# Nanobody swaps against a Pseudomonas aeruginosa glycosyltransferase

The target was a glycosyltransferase family 4 protein from Pseudomonas aeruginosa.

Target sequence: MSSSDLVRHVQVLKEQGVFVVIYAGAHGEPNALEGLVRSAGLLRERGASIRIILVGKGECKEQLKAIAAQDASGLVEFFDQQPKETIMAVLKLASAGYISLKSEPIFRFGVSPNKLWDYMLVGLPVIFACKAGNDPVSDYDCGVSADPDAPEDITAAIFRLLLLSEDERRTMGQRGRDAVLEHYTYESLALQVLNALADGRAA

Starting nanobody, numbered sequentially rather than by an antibody scheme: EVQLVESGGGLVQAGESLRLSCAASGSIFSRYPVGWYRQPPGKQREGVAAIARDGATIYAESVKGRFAISKANAKNTVYLQMNSLRPEDTAVYYCKVATETAVYWGQGTQVTVSS

Here is the predicted structure of the unmutated complex.
């Protein structure tokens, strides 16, 4: 499916009232996507109208397709890597963004800030499936948190988002957007102060 | 097309109970999750409780322990048992079902809790 077809596809799903979870990024072992894929089947058993869209490349992609075919047939869709512009358009249409990191100690501090920032910046509620030392999603109340290795926990987290009204989800996503915008403003100001101190010392 | 009709609302005093019903025109609650929502005066609509196809339930924190959602699939009816009611529970209560193709809301039933 081409890039323009992906955006149109997600638009149709949104119009039908399907809850669209998007993940855009690497499909490797550290990304812990197996739990999300298995949760789709559990959500179907609960009768939820959901679609999981995975965009990207990685060594685990074929394994994830096999799990999806077995446990979540028709609920998980895989797309090749897409231009940033296309991803941002899809994120604006989706219902929630998924980010995860494997639960092992070596990974708990290593959440990619770019992916999380992209979700928050477009006002997308975040499913934060990481056992990181801090949880910005909980801190800003801009999503839900879950254990990436527990499909039942991921299922419950997504079902909590489904319980929310559309207005409540929009407000939740806006909190994430506000947090990112405030963060960039603070970082920019801090860099300006540091640069000013360095110049004064050199003078 | 699905019709959802809420009933059971009314005026009660704080601490009392009410039971709301949501009746569907079709056999829908055996296939899809159904949720109760409420809109307090001057506020946005908020989620209250939901029951999944398999009977799993979830509640908003503000009502956990006081409200219970249940269903009778044979009657195409979902219930919300509301105990220990508080003035802040005053709202119009709605049921909702989302299918693969459409979202359906009931017309709402008023619940007023006086102190």
């Amino acid at each position: 499916m081409s890039s323009s077809d992906l955006v149109r596809h997600v638009q149709v799903l949104k119009e039908q009232g399907v809850f669209v979870v998007i993940y855009a990024g690497a499909h490797g072992e550290p990304n812990a996507l197996e739990g999300l894929v298995r949760s789709a089947g559990l959500l179907r058993e609960r009768g939820a109208s959901i679609r999981i869209i995975l965009v990207g490349k990685g060594e685990c992609k074929e394994q994830l397709k096999a799990i999806a075919a077995q446990d979540a047939s028709g609920l998980v869709e895989f797309f090749d890597q897409q231009p940033k512009e296309t991803i941002m358009a899809v994120l604006k249409l989706a219902s929630a963004g998924y980010i995860s990191l494997k639960s092992e100690p070596i990974f708990r501090f290593g959440v990619s800030p770019n992916k999380l920032w992209d979700y928050m910046l477009v006002g997308l509620p975040v499913i934060f499936a990481c056992k990181a030392g801090n949880d910005p999603v909980s801190d800003y109340d801009c999503g839900v948190s879950a254990d990436p290795d527990a499909p039942e926990d991921i299922t419950a987290a997504i079902f909590r988002l489904l319980l929310l009204s559309e207005d409540e989800r929009r407000t939740m996503g806006q909190r994430g957007r506000d947090a990112v915008l405030e963060h960039y403003t603070y970082e920019s100001l801090a860099l300006q102060v540091l640069n000013a101190l360095a110049d004064g010392r050199a003078a | 097309e699905v019709q959802l009709v809420e009933s059971g609302g009314g005026l009660v005093q704080a601490g009392e109970s009410l039971r709301l019903s949501c009746a569907a025109s079709g056999s829908i609650f055996s296939r899809y999750p159904v949720g109760w929502y409420r809109q307090p005066p001057g506020k946005q609509r908020e989620g209250v409780a939901a029951i999944a196809r398999d009977g799993a339930t979830i509640y908003a924190e503000s009502v956990k322990g006081r409200f219970a959602i249940s269903k009778a699939n044979a009657k195409n009816t979902v219930y919300l048992q509301m105990n220990s009611l508080r003035p802040e529970d005053t709202a119009v209560y709605y049921c909702k079902v989302a299918t693969e193709t459409a979202v359906y809301w009931g017309q709402g039933t008023q619940v007023t809790v006086s102190s």

Every structure and outcome described here was computed, and none was measured.

## The CDR loops and target residues 44 to 49

Round 1 tried D54Q+A56G+T99I on the binder and ranked worse than the starting design. In CDR2, D54 had grazed target E45 and R46, and A56 had grazed R46, while T99 in CDR3 had hydrogen bonded through its backbone to target S49. The variant could not be placed reliably on the target, so its contacts were unknown and no single swap could be blamed.

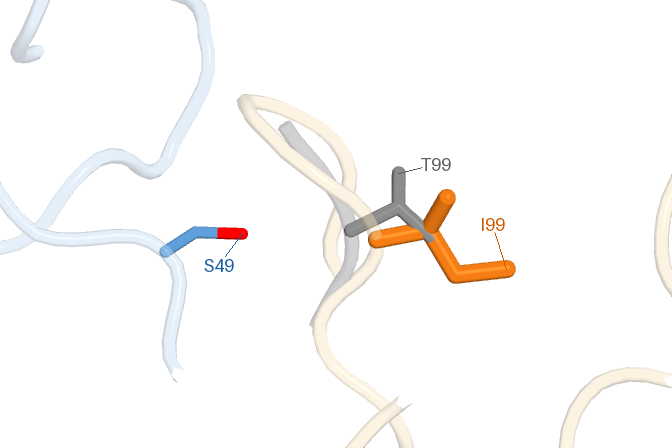
T99I near target S49, overlaid on the earlier pose, with the old side chain gray, the new one orange and the target blue. These views use one predicted model apiece and draw its polar contacts as dashes; some don't hold up in repeat predictions, and the text doesn't count them.

In round 2, D54L+I58L+T99V also ranked worse. Binder I58 had rested against target F159, R160 and L163, a largely nonpolar patch on a helix. Leucine keeps that greasy character but branches differently, while the other swaps removed a charge and a hydroxyl. No dependable complex emerged to show which change mattered.

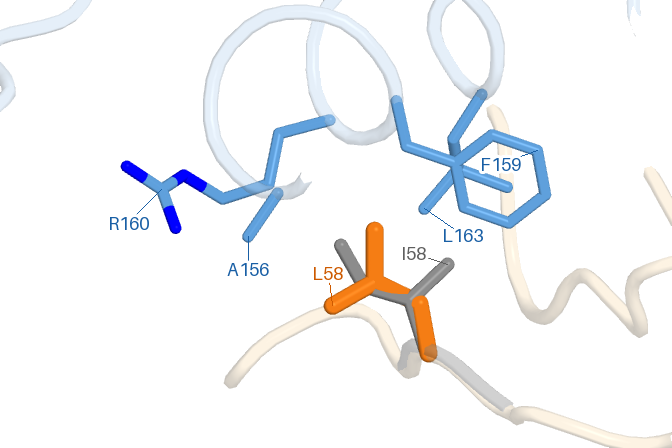
I58L overlaid on the earlier pose, beside target F159, R160 and L163.

Round 3 made the single swap A52M, which ranked worse. The methyl group of binder A52 had been tucked against target R46 and F159, and with methionine the binding mode became uncertain. Added hydrophobic surface helps only where there is room for it, and this spot probably had little.

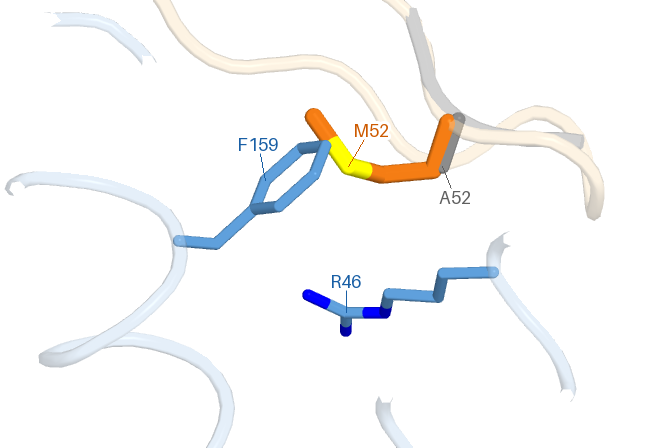
A52M overlaid on the earlier pose, with target R46 and F159.

R31N+R53N+E100Y ranked worse in round 4, leaving the starting design as the running best. Binder R53 had hydrogen bonded to the backbone of target R44, E45 and R46 and leaned on R46 and G47. Binder R31 had only brushed target G47, and the backbone of binder E100 had bonded to target S49. The variant had no trustworthy placement. Asparagine lacks the reach and charge of arginine, making R53N a plausible cause, though it was not tested alone.

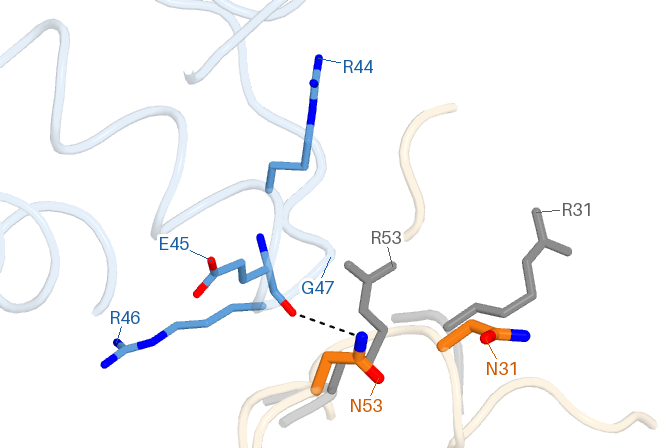
R53N and R31N beside target R44, E45, R46 and G47.

## CDR1 and the target loop at G47

Round 5 introduced Y32K, which ranked better and became the running best. Binder Y32 had made only glancing contact with target G47 and S49, whereas K32 hydrogen bonded to the backbone of G47. A flexible side chain ending in an amine is well suited to reaching an exposed carbonyl, and that bond may explain the gain.

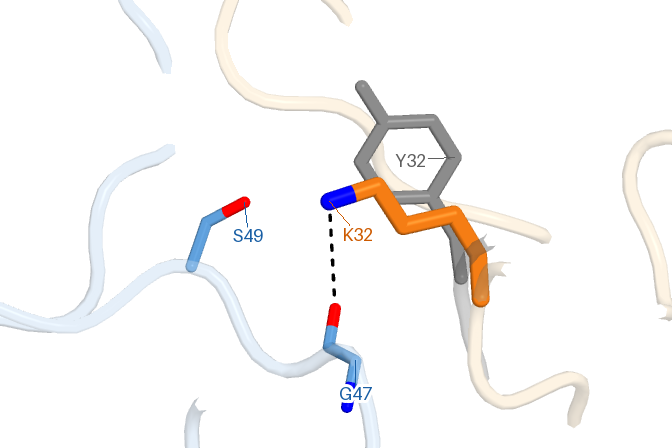
Y32K with target G47 and S49.

With P33T in round 6, the design ranked far better, and the swap was carried forward. Binder P33 had lain against target G47, A48 and F159 without hydrogen bonding. T33 kept the F159 contact, bonded to the backbone of target R46 and paired backbone to backbone with target G47. Elsewhere, binder K32 now rested on target G47, and binder Y37 gained a bond to the backbone of target L162.

Proline has no backbone NH to donate, and its ring restricts the chain. Threonine restores that donor and brings both a hydroxyl and a methyl group. It probably suited this site because it could satisfy the target's polar backbone while still meeting the neighboring aromatic ring.

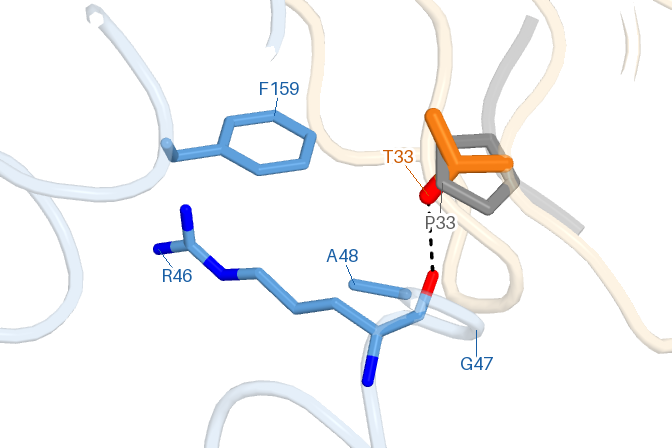
P33T among target R46, G47, A48 and F159.

Round 7 combined K32V+A52L+T101Y and ranked far worse. Binder K32 had leaned on target G47, binder A52 had fitted against target R46 and F159, and binder T101 had skimmed target Q16. The new contacts could not be modelled with confidence. Crowding by leucine at position 52 would echo the methionine result, although the other swaps may have contributed.

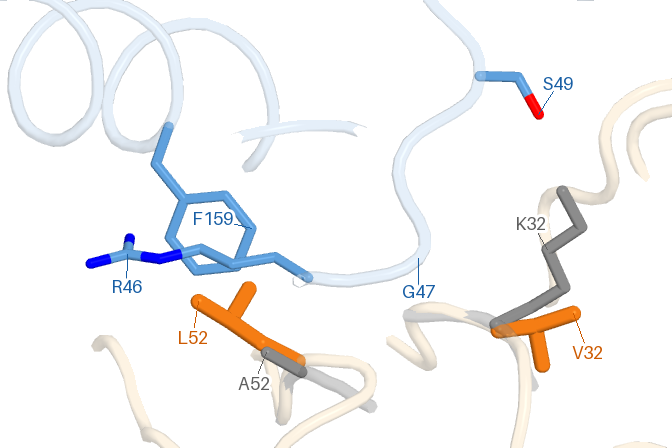
A52L and K32V overlaid on the earlier pose, near target R46, G47, S49 and F159.

F29L+K32Y+E100G, in round 8, ranked better and became the running best. Binder position 29 made no lasting target contact with either side chain. Restoring tyrosine at 32 exchanged lysine's packing on target G47 for light contact with R46 and G47. Binder G100 kept the backbone bond to target S49 but gave up the glutamate's additional bonding and packing there.

The contacts did not explain this improvement. Glycine may have let CDR3 relax, or leucine may have reshaped CDR1, but neither was isolated. The result did show that a design with T33 could rank well without K32.

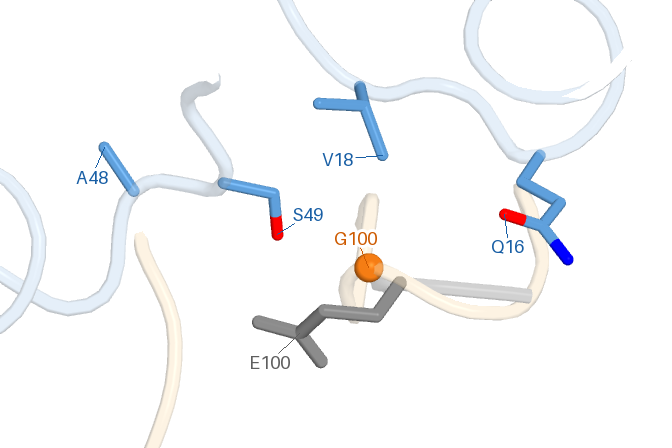
E100G with target Q16, V18, A48 and S49.

## CDR2 and the target helix at F159 and L163

Round 9 tested Y59F, which ranked about the same and was not kept. Both rings only brushed target L163, so the tyrosine hydroxyl seemed to matter little. Binder R53 picked up a bond to the backbone of target R44, with no evident benefit.

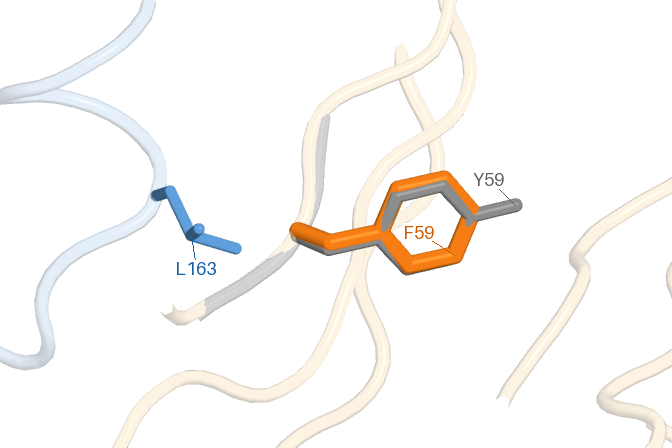
Y59F next to target L163.

In round 10, T33D+A52D+I58W ranked far worse. All three original binder residues had touched target F159, with T33 also bonding to the backbone of R46 and G47, and I58 covering R160 and L163. No reliable arrangement was found for the variant. Burying carboxylates beside a phenyl ring is costly even with an arginine nearby, and tryptophan may have been too large for the space isoleucine had filled. Any of these could have caused the loss.

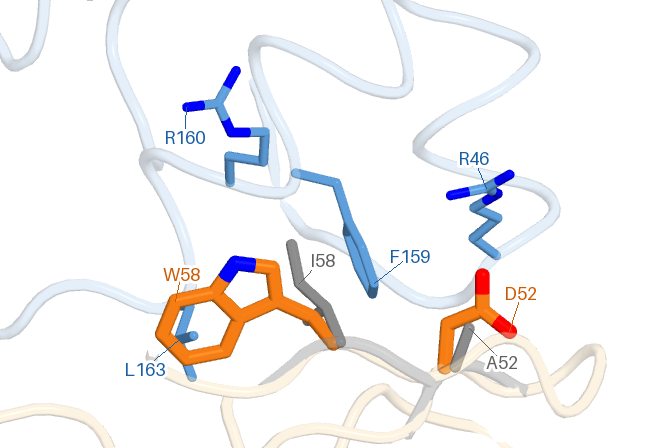
I58W and A52D overlaid on the earlier pose, against target R46, F159, R160 and L163.

## CDR3 at target S49 and Q16, and the neighboring loops

A98I alone ranked far worse in round 11. Binder A98 had hydrogen bonded through its backbone to target S49, and with isoleucine the nanobody had no well-defined position on the target. A backbone contact can still depend on the side chain: a bulky, beta-branched residue may have kept the chains apart or distorted CDR3.

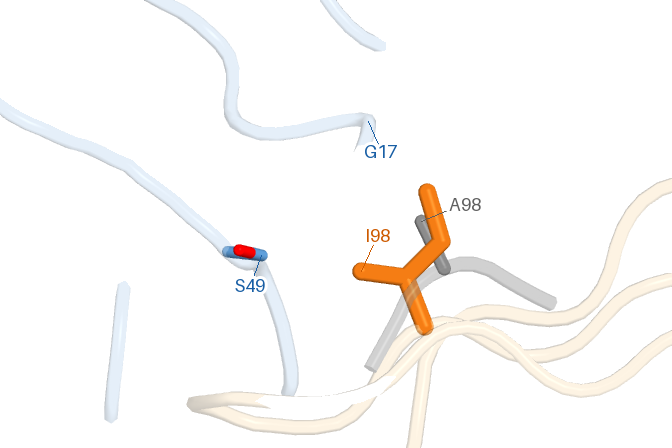
A98I beside target G17 and S49.

Round 12 brought Y32N+I58L+T101S and ranked worse. Binder L58 sat against target F159, R160 and L163, as isoleucine had. Binder N32 still grazed target R46 and G47, and binder S101 still grazed target Q16. With the same partners throughout, the contacts offered no explanation, although a subtler loss of fit was possible.

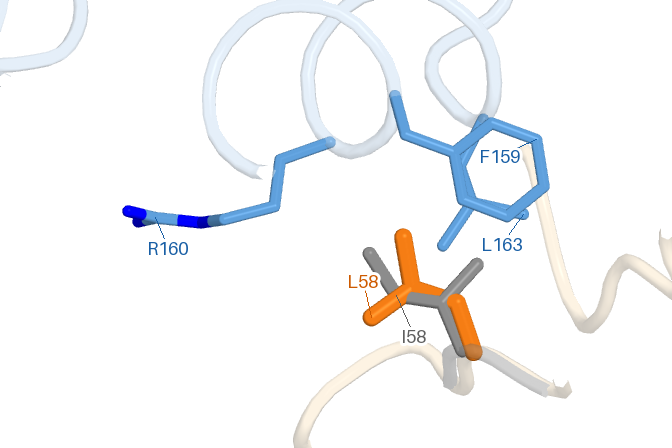
I58L against target F159, R160 and L163.

The swaps of round 13, Y32N+A52R+A56M, ranked far worse. Binder A52 had nestled against target R46 and F159, with binder A56 at the fringe of the same pair, and the variant gave no credible complex. Because Y32N had been compatible with a defined interface in round 12, suspicion fell on the enlarged CDR2 side chains. Arginine at 52 would have added both bulk and positive charge beside target R46.

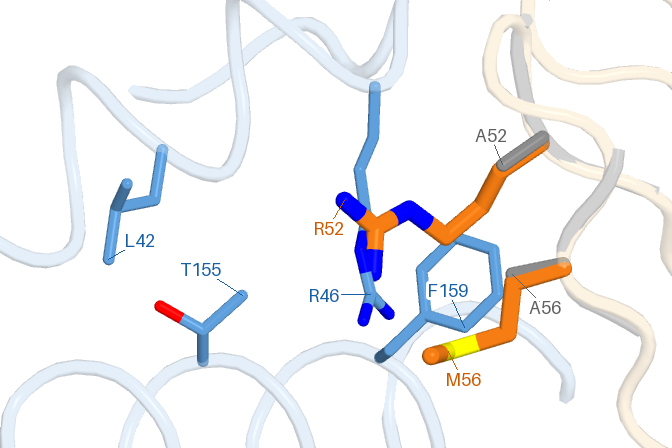
A56M and A52R overlaid on the earlier pose, near target L42, R46, T155 and F159.

Round 14 tried R31T+Y59I+A98Y, and it too ranked far worse. Binder R31 and Y59 had made only marginal contact with target G47 and L163 respectively, whereas binder A98 had held a backbone bond to target S49. The variant's placement was unresolved. A large residue at 98 was the likeliest problem, given round 11, but the accompanying swaps could not be cleared.

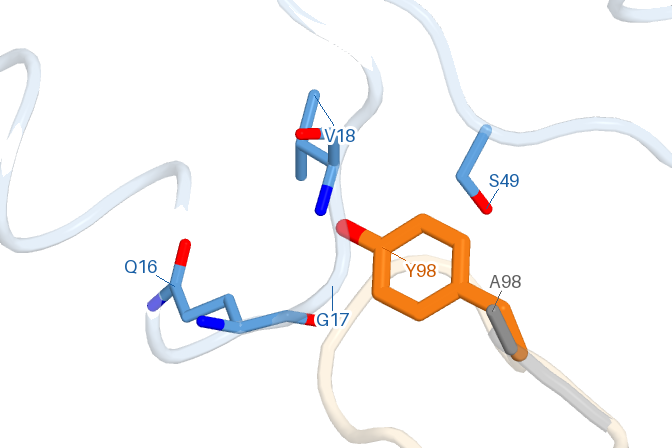
A98Y overlaid on the earlier pose, with target Q16, G17, V18 and S49.

R31K+T33M+G100E ranked about level with the running best in round 15 and did not replace it. Binder M33 lost threonine's bond to target R46, kept the backbone pairing with G47 and reached L162 as well as F159. Binder K31 still brushed target G47, and binder E100 kept the backbone bond to target S49. Binder R53 gained a bond to the backbone of target R44, while binder K96 came near the like charge of target R169.

Extra nonpolar contact may have offset the lost hydrogen bond. Threonine and methionine shared the backbone pairing that proline had lacked, which suggested it was an important part of the gain in round 6.

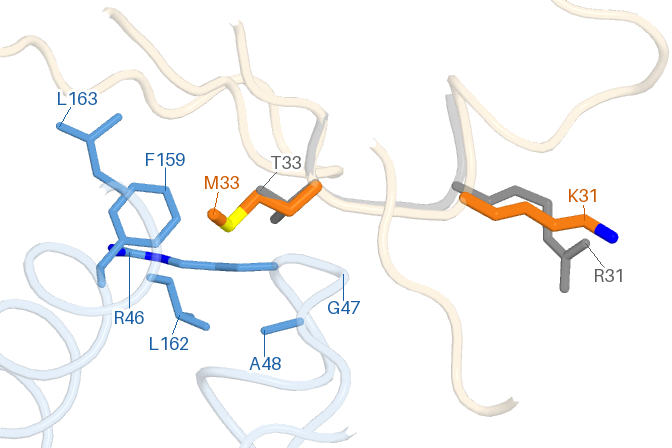
T33M and R31K with target R46, G47, F159 and L162.

In round 16, A102S left the ranking essentially unchanged and was not adopted. Binder A102 had paired backbone to backbone with target Q16, whereas serine made only faint contact there. That hydrogen bond therefore appeared to contribute little.

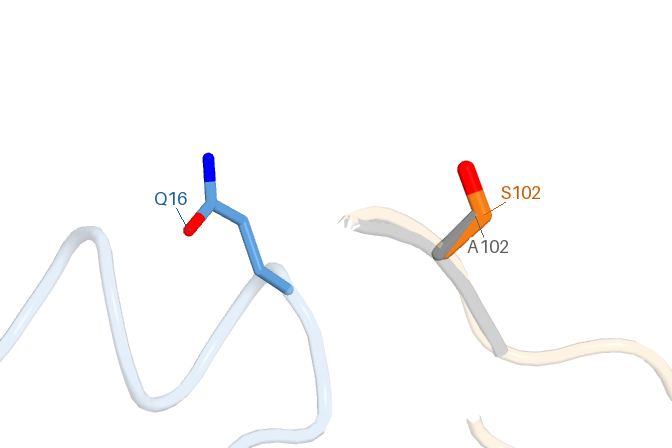
A102S beside target Q16.

## What this target wants from a binder

The best design overall came from round 8 and ranked far better than the start. It carried F29L+P33T+E100G, position 32 having returned to tyrosine.

Final sequence: EVQLVESGGGLVQAGESLRLSCAASGSILSRYTVGWYRQPPGKQREGVAAIARDGATIYAESVKGRFAISKANAKNTVYLQMNSLRPEDTAVYYCKVATGTAVYWGQGTQVTVSS

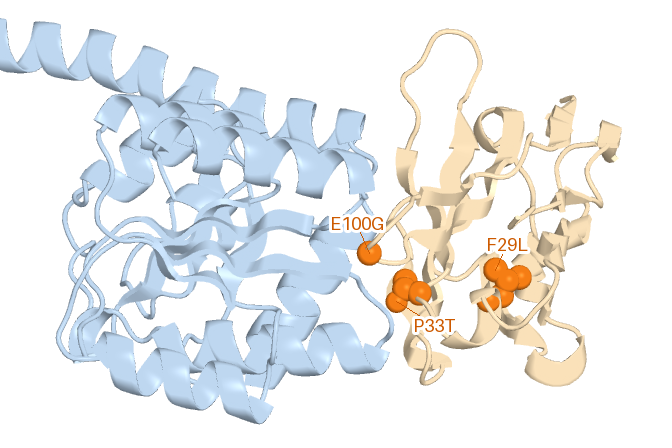
The final complex, with the target pale blue, the binder pale orange and side chains that differ from the start as orange spheres.

The predictions favored a binder that hydrogen bonded along target residues 45 to 49 while covering the nonpolar patch at F159 and L163. At binder position 33, they preferred an uncharged residue able to pair with the backbone of target G47 and touch F159. Threonine gave the clearest gain, and methionine was tolerated alongside other swaps. They also favored small alanines at binder 52 and 98. The evidence for a long hydrogen-bond donor at R53, an aliphatic side chain at I58, and T99 and G100 along target S49 was less direct, since these positions changed only in combinations.

The binder's framework supplied further modelled contacts that no swap tested. Its Y37 bonded to the backbone of target L162 and L163, and its residues 44 to 47 met target S165, D167, E168 and T171.

The predictions argued against proline at binder 33, against bulk at 52 or 98 and, more tentatively, against charged side chains at 33 or 52, close to target F159. Conservative swaps at binder 59 and 102 made little difference.